# Antibody variants against a BrnT family toxin

The target was a bacterial BrnT family toxin: MRYDWDETKRQSNIAKHGVDFVAADGFEWDVAFVMTSQSANEPRLVAIAPINLRLHVLVFSIETRIVRIISLRKANKREAKLYAAQT

The starting antibody Fv, numbered sequentially along each chain, was: VH: QVQLQQSGPRLVRPSQTLSLTCAISGDSVSNSKSIWSWIRQSPSRGLEWLGRTRYKDPWRNYYAVSVKSRITVNPDTSRNQFTLQLNSVTPEDTALYYCARAGPESVFPTAFDYWGQGTLVTVSS VL: QSALTQPASVSGSPGQSITISCTGTSSDVNLLAFASWYQQHPDKAPKVLLYDVSTRASGVSSRFSGSKSGNTASLTISGLQAEDQADYHCSSKEGTTTLVFGGGTKLTVL

The predicted pose of the binder on its target:
């Protein structure tokens, strides 16, 4: 899996969510639920899947074989319920 | 180079268990970057994904809703293979069965890059 | 019925371009987020052409291209050749753990 990101966003994500983008290496894409985000400026995708048995929400875009990470955080209860409904 | 070699009976009687084996060379069934699936094909239903196994400590198995109550996919690390067991078969389970790998080259492991040769299984009295 | 709808058949002449569509039966966008395309010649196993909508598998000609718009993924074959005559299948994830295939499209090169 090839990931890319803005280093400033990586540092901001650690400060805000306590999650480093490098944790995305453990993101379980084979069981991910993926949606289109209604972002204001650019199309983004949102995926919900486990990292180390804990559901996370990854906001990203795709460029030819590269996942560009925008944010990564632990899922909240509503997102966990949404994920369970898709399983 | 990855190769998938299928084996198993071609005729199964109704109510019995269909069992097929997929032997792997060029990769390991316990390679955590690979996902091992069974897929079948029939004129009436086309291609139909049945289920999969993946080693990600522990083994993770997922099955299609339509067969979930009857199917088991079992890895065997000592023989480097994985098996399909489909219980309580009916003539509607008559199909060409494939094993396949979703490989580590995909960004998203939902693409089957290597397939077995196919086994036509007939369920009939 | 499949959750992914393909035309039953399409045809084209050598040298032309054709497009095969794959449409989700609901507006659920995740059905086609990871669309893949397979070519299958008679009596052969399917062969992956494209994955992740538009990424060509290793060794696949650049004549094959893929795109997505809304709830429809498309496979385009340019410069049609006789050996392109085959069945074509689309697939995608459904929900979290399920994979689905379209009904298949028979391409005839005339």
């Amino acid at each position: 899996m090839r990931y890319d990101w803005d280093e400033t966003k990586r540092q901001s994500n650690i400060a805000k969510h306590g999650v480093d983008f490098v944790a995305a290496d453990g993101f379980e894409w084979d069981v991910a639920f993926v949606m289109t985000s209604q972002s204001a400026n650019e199309p983004r995708l949102v995926a919900i899947a486990p990292i180390n048995l804990r559901l996370h929400v990854l906001v990203f875009s795709i460029e030819t074989r590269i996942v560009r990470i925008i944010s990564l955080r632990k899922a909240n209860k509503r997102e966990a319920k949404l994920y369970a409904a898709q399983t | 180079q990855v190769q998938l070699q299928q084996s198993g009976p071609r005729l199964v009687r109704p109510s019995q268990t269909l069992s097929l084996t997929c032997a792997i060379s060029g990769d390991s069934v316990s390679n955590s970057k690979s996902i091992w699936s069974w897929i079948r094909q029939s004129p009436s239903r086309g291609l139909e994904w049945l289920g999969r196994t993946r080693y990600k400590d522990p083994w993770r198995n997922y099955y299609a809703v339509s067969v979930k109550s009857r199917i088991t996919v079992n890895p065997d690390t000592s023989r480097n293979q994985f098996t399909l067991q489909l219980n309580s078969v009916t003539p509607e389970d008559t199909a060409l069965y494939y094993c396949a790998r979703a490989g580590p080259e995909s960004v998203f492991p939902t693409a089957f890059d290597y397939w077995g040769q196919g086994t036509l299984v007939t369920v009939s009295s | 019925q499949s959750a992914l709808t393909q035309p039953a058949s399409v045809s084209g002449s050598p040298g032309q371009s054709i497009t095969i569509s794959c449409t989700g039966t609901s507006s659920d966008v995740n059905l086609l987020a990871f669309a893949s395309w397979y070519q299958q010649h008679p009596d052969k196993a399917p062969k992956v052409l494209l994955y992740d909508v538009s990424t060509r598998a290793s060794g696949v000609s650049s004549r094959f291209s893929g795109s997505k718009s809304g709830n429809t993924a498309s496979l385009t074959i340019s410069g049609l050749q006789a050996e392109d005559q085959a069945d074509y299948h689309c697939s995608s994830k459904e929900g979290t753990t399920t994979l689905v295939f379209g009904g298949g499209t028979k391409l005839t090169v005339l």

All structures and binding outcomes described here were predicted by computer rather than measured.

1. The first mutant, L:A33S, was predicted to bind about as tightly as the starting design (H: and L: mark the antibody's heavy and light chains, and target residues have no prefix). L:Ala33, in CDR-L1, had no steady contact with the target, and serine only grazed Thr36 and Leu45. The added hydroxyl apparently found no useful partner. The starting design remained the template, meaning the best design so far and the basis for the next mutant.

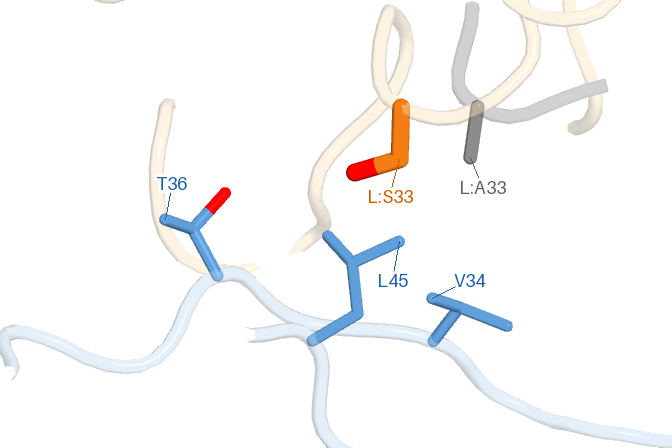
L:A33S near Val34, Thr36 and Leu45, with the old side chain in gray, the new one in orange and target residues in blue. Only one of the repeated predictions is pictured each time, with dashes for its possible hydrogen bonds; the discussion ignores those that don't recur across predictions.

2. With H:K56Y/H:F108L, predicted binding was stronger. In CDR-H2, tyrosine lay against Glu28, as lysine had. In CDR-H3, leucine kept the phenylalanine's contact with Trp29 but traded Ile62 for Val34. Elsewhere, H:Val107 reached Val67, and L:Phe34 gained Leu45 and Phe60. A smaller side chain may have let the loops settle onto this hydrophobic surface, although neither replacement could be credited alone. Both were carried into the new template.

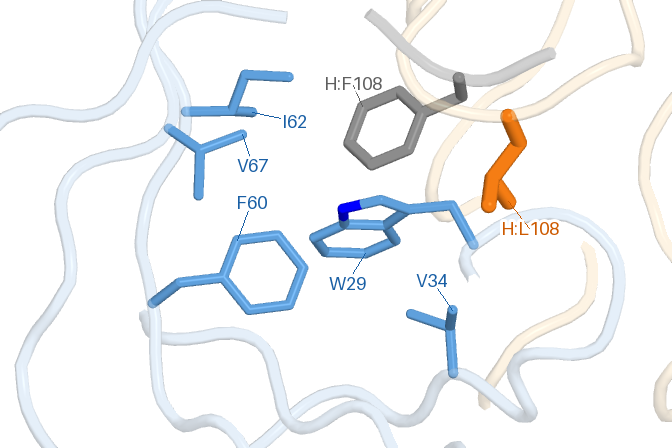
H:F108L among target residues Trp29, Val34, Phe60, Ile62 and Val67.

3. L:N30F/L:R56Q was expected to be a weaker binder than the template. L:Asn30 in CDR-L1 had rested against Val34, and phenylalanine extended that contact to Met35 and Thr36. In CDR-L2, glutamine brushed Arg65 as lightly as arginine had. Meanwhile, L:Lys93 lost its hydrogen bond to the Trp29 backbone. That loss may have outweighed the ring's extra contact, and both replacements were dropped.

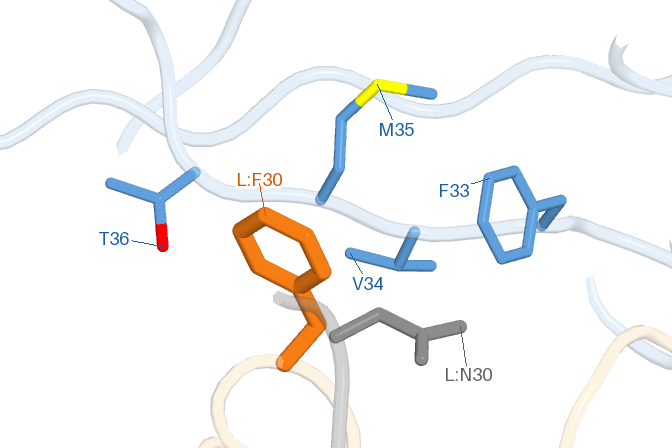
L:N30F beside target residues Phe33, Val34, Met35 and Thr36.

4. The mutant L:V29P/L:T96S was predicted to bind more weakly. Proline in CDR-L1, like valine, only skimmed Thr36. In CDR-L3, L:Thr96 had nestled among Val31, Phe33, Tyr83 and Gln86. Serine still hydrogen-bonded to the Gln86 backbone but kept close packing only with Phe33, and the bond from L:Lys93 to Trp29 disappeared. Threonine's methyl group, which serine lacks, probably helped fill this site, though the paired replacement left that uncertain. The template was unchanged.

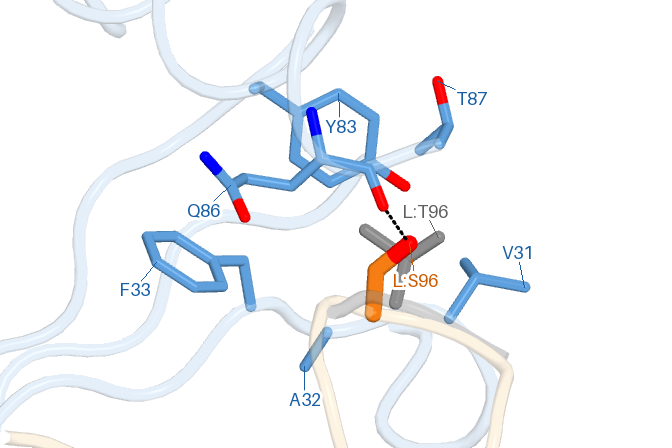
L:T96S with target residues Val31, Ala32, Phe33, Tyr83, Gln86 and Thr87.

5. L:F34L made the antibody more likely to bind, by the model. The CDR-L1 phenylalanine had touched Val34, Leu45, Phe60 and Ile62 on the target's strands, whereas leucine kept only Leu45 and Ile62. L:Asp52 gained contact with Ile62, and H:Val107 lost Val67. Leucine is smaller and more flexible than phenylalanine, so it may have fitted this hydrophobic patch more comfortably despite covering less of it. This mutant became the template.

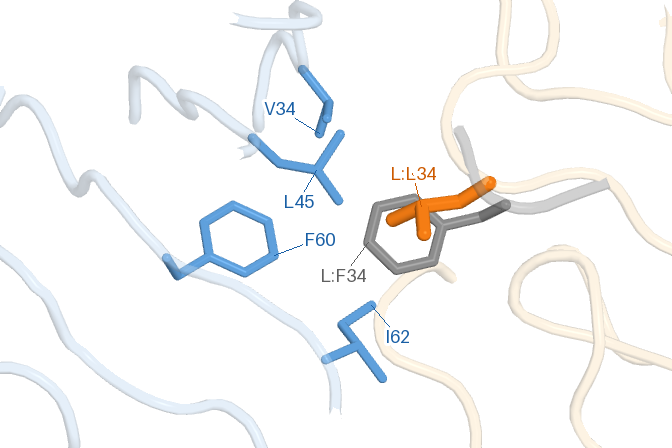
L:F34L facing target residues Val34, Leu45, Phe60 and Ile62.

6. Predicted binding was weaker for L:T96L, which was not kept. Leucine still lay against Phe33, Tyr83 and Gln86, but it lost threonine's contact with Val31, its hydrogen bond to Thr87 and its backbone pairing with Gln86. The salt bridge to Asp30 also passed from H:Arg54 to H:Arg52. Together with the serine mutant, this suggested a site suited to threonine's compact, branched shape and its hydroxyl.

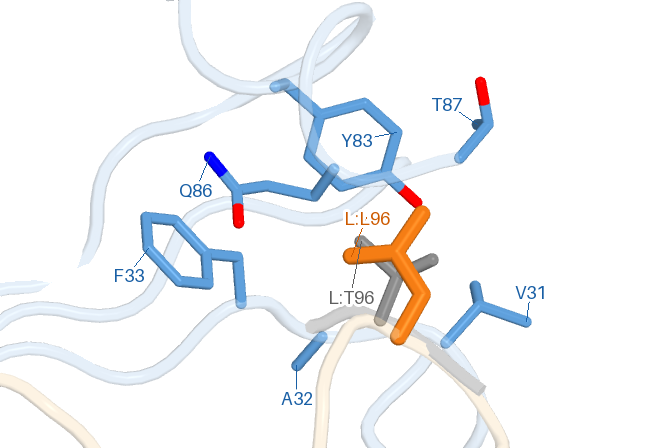
L:T96L surrounded by target residues Val31, Ala32, Phe33, Tyr83, Gln86 and Thr87.

7. L:Y51E/L:T97I left predicted binding about the same. The framework residue L:Tyr51 had hydrogen-bonded to Arg65, and glutamate formed a salt bridge there instead. In CDR-L3, isoleucine gave up threonine's faint contact with Val31. Charged groups must shed water to pair up, which may be why the salt bridge brought no evident advantage. The template stayed as it was.

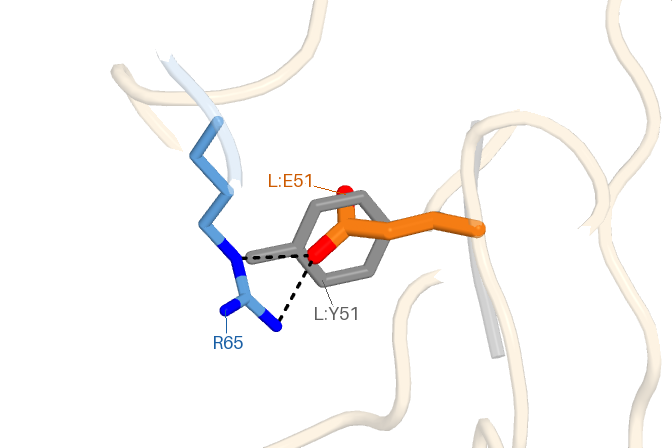
L:Y51E next to the target's Arg65.

8. By the model, L:Y51F/L:R56Y was about as likely to bind as the template. Lacking a hydroxyl, L:Phe51 lost the hydrogen bond to Arg65 and hardly touched it. L:Tyr56 kept the backbone hydrogen bond to Arg65 that arginine had made. The antibody's side chains around Arg65 therefore seemed fairly tolerant of change. Neither replacement was carried forward.

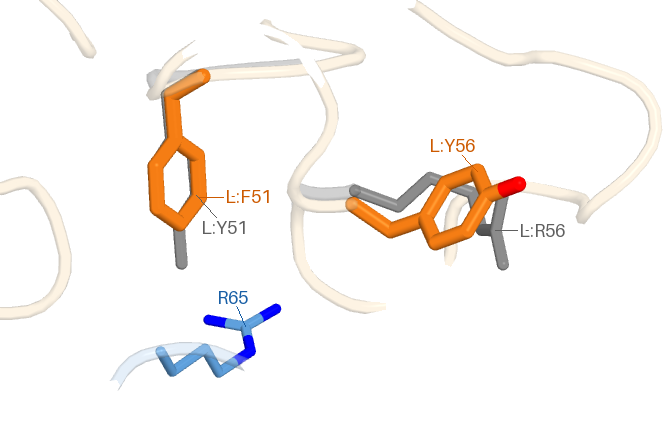
L:Y51F/L:R56Y around the target's Arg65.

9. H:R52D/H:R54Y was expected to be a far weaker binder. In the template, both CDR-H2 arginines held Asp30, with H:Arg52 hydrogen-bonding to its backbone and H:Arg54 forming a salt bridge. The mutant could not be placed reliably on the target, so its contacts were unknown. Removing both positive charges and adding a negative one near Asp30 plausibly turned attraction into repulsion. The template kept its arginines.

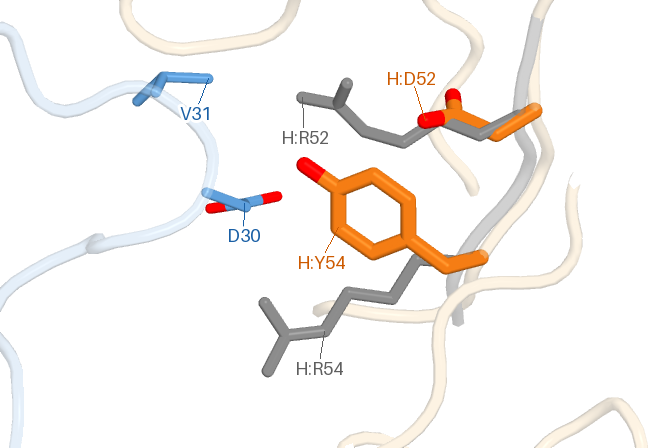
H:R52D/H:R54Y laid onto the template's pose, beside target residues Asp30 and Val31.

10. For L:A33N/L:S58W, predicted binding was essentially unchanged. L:Ala33 had only brushed the target, while asparagine hydrogen-bonded to Thr36 and the Val34 backbone and leaned against Leu45. In CDR-L2, tryptophan lost serine's slight contact with Arg65. H:Pro104 gained a backbone bond with Met1, but L:Lys93 lost its bond to the Asp30 backbone. Gains and losses may have cancelled, and the template was retained.

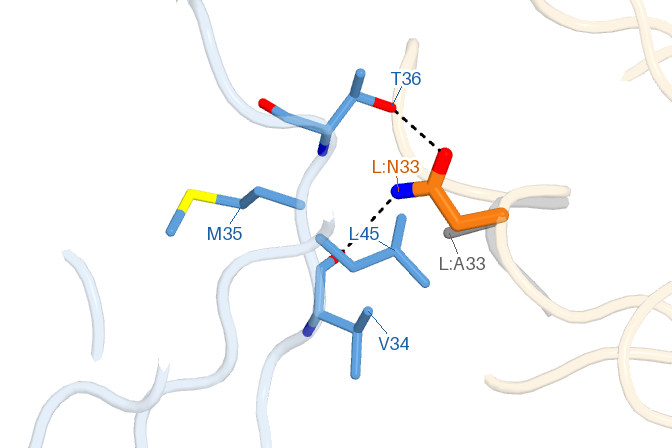
L:A33N alongside target residues Val34, Met35, Thr36 and Leu45.

11. The mutant H:P109L/L:V29P was predicted to bind more tightly. H:Pro109 in CDR-H3 had pressed against Asp30, whereas leucine only grazed Trp29 and Asp30. In turn, H:Ile35 came into contact with Asp30, and H:Arg52 gained a salt bridge to it. Removing the rigid proline may have let these residues close around the aspartate. L:Pro29 skimmed Thr36 just as valine had, and its contribution could not be separated. Both replacements entered the template.

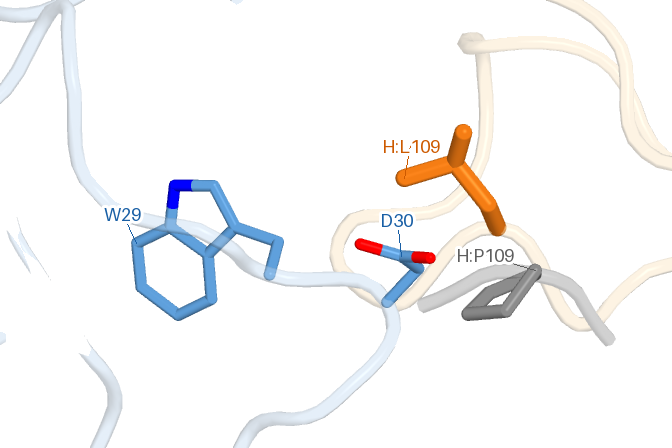
H:P109L close to target residues Trp29 and Asp30.

12. L:L34W made predicted binding much weaker. Tryptophan kept leucine's contacts with Leu45 and Ile62 and added Val34 and Phe60. L:Thr96 gained Val31, while L:Asp52 lost Ile62. The ring touched the same residues that phenylalanine once had, and both aromatics ranked below leucine. The likeliest reading was that bulk here crowded the interface, so wider contact did not mean better fit. Leucine stayed in the template.

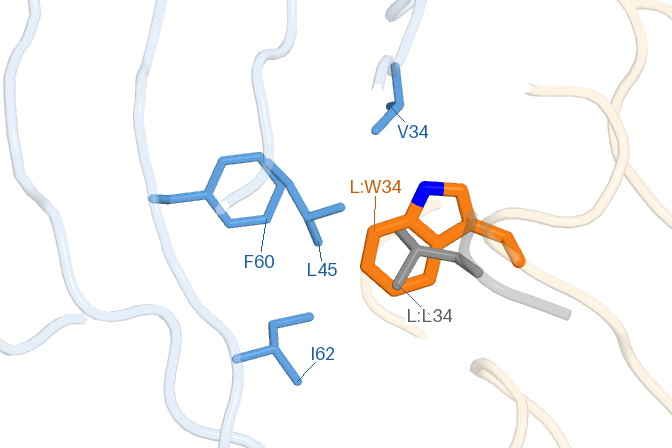
L:L34W facing target residues Val34, Leu45, Phe60 and Ile62.

13. H:L108F/L:L34I was less likely to bind, by the model, and was set aside. H:Phe108 added Phe60 and Ile62 to leucine's contacts with Trp29 and Val34, while L:Ile34 touched Val34 instead of Leu45 and Ile62. H:Val107 and L:Thr96 gained hydrophobic contacts, but L:Thr55 and L:Arg56 lost their hold on Arg65, and L:Lys93 lost its bond to the Asp30 backbone. The larger ring, isoleucine's different branching, or both may have nudged the light chain out of position.

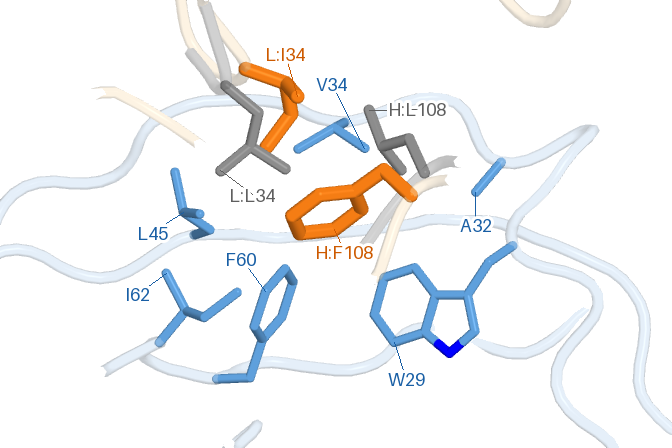
H:L108F/L:L34I with target residues Trp29, Ala32, Val34, Leu45, Phe60 and Ile62.

14. L:A33V/L:T55N was expected to bind about as well as the template, which stayed in place. Valine firmed up alanine's light contacts with Val34 and Leu45, and asparagine in CDR-L2 lay against Arg65 as threonine had. L:Asn30 gained contact with Phe33 but lost its hydrogen bond to the Thr36 backbone, and L:Asp52 lost Ile62. Once again, extra contact at L:33 came with no net benefit.

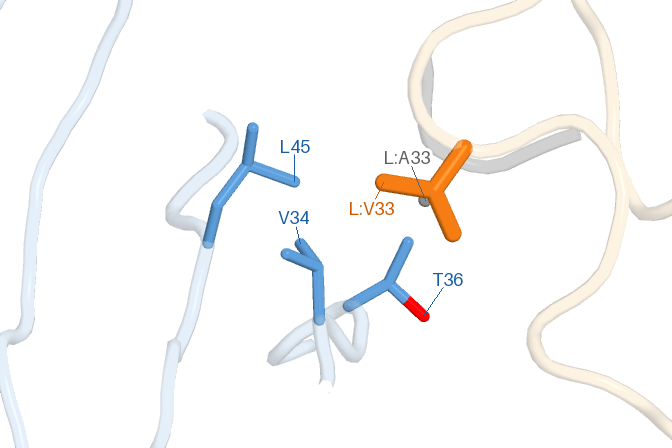
L:A33V near target residues Val34, Thr36 and Leu45.

15. H:L108Y/L:G95A was predicted to bind far more weakly and was not kept. Tyrosine retained leucine's contact with Val34 but lost Trp29. In CDR-L3, alanine brushed Ala32, Phe33 and Gln86 as glycine had, while L:Thr96 gained contacts with Val31, Ala32 and Thr87. A large ring with a polar tip may have suited the hydrophobic site poorly, or CDR-L3 may have needed glycine's backbone freedom. The contacts did not settle which.

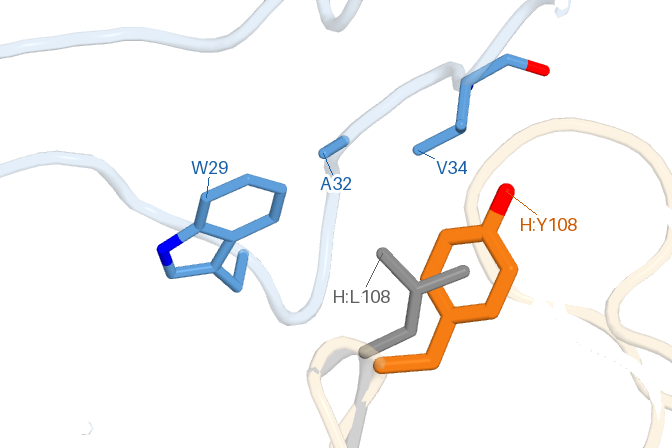
H:L108Y beside target residues Trp29, Ala32 and Val34.

The best design overall was mutant 11, which carried H:K56Y/H:F108L/H:P109L/L:V29P/L:F34L and was expected to be a far stronger binder than the starting design. Its sequence was: VH: QVQLQQSGPRLVRPSQTLSLTCAISGDSVSNSKSIWSWIRQSPSRGLEWLGRTRYYDPWRNYYAVSVKSRITVNPDTSRNQFTLQLNSVTPEDTALYYCARAGPESVLLTAFDYWGQGTLVTVSS VL: QSALTQPASVSGSPGQSITISCTGTSSDPNLLALASWYQQHPDKAPKVLLYDVSTRASGVSSRFSGSKSGNTASLTISGLQAEDQADYHCSSKEGTTTLVFGGGTKLTVL

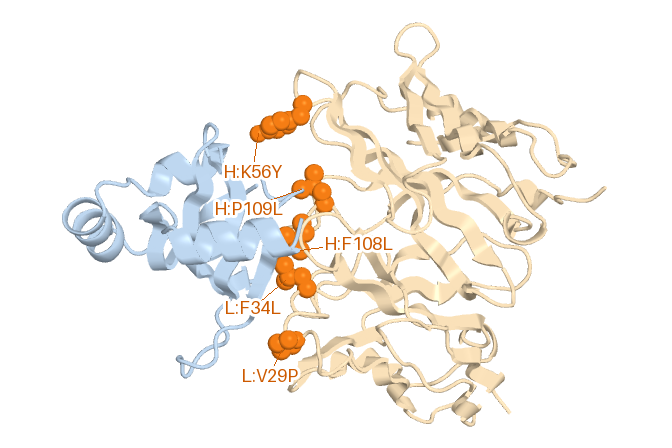
The whole final complex, with the target in pale blue, the antibody in pale orange and side chains that differ from the start as orange spheres.

Against this target, the predictions favored positive charge around Asp30. In the confidently modelled final interface, H:Arg52 and H:Arg54 both formed salt bridges to it, while L:Lys93 hydrogen-bonded to the backbone of Trp29, Asp30 and Ala32. On the hydrophobic surface of Trp29, Val34, Leu45 and Ile62, they favored leucine at L:34 and probably at H:108, which was never changed alone. At L:96, they favored threonine, tucked against Phe33 and Tyr83 with its backbone paired to Gln86.

The predictions argued against replacing the arginine pair, placing aromatic rings at L:34 or, less certainly, H:108, and making L:96 larger or, probably, smaller. Mutants altered at L:33, L:51 and L:55 scarcely shifted predicted binding, even when they added bonds. Overall, the model preferred a firm hold on Asp30 and medium-sized hydrophobic side chains over bulky ones that touched more of the target.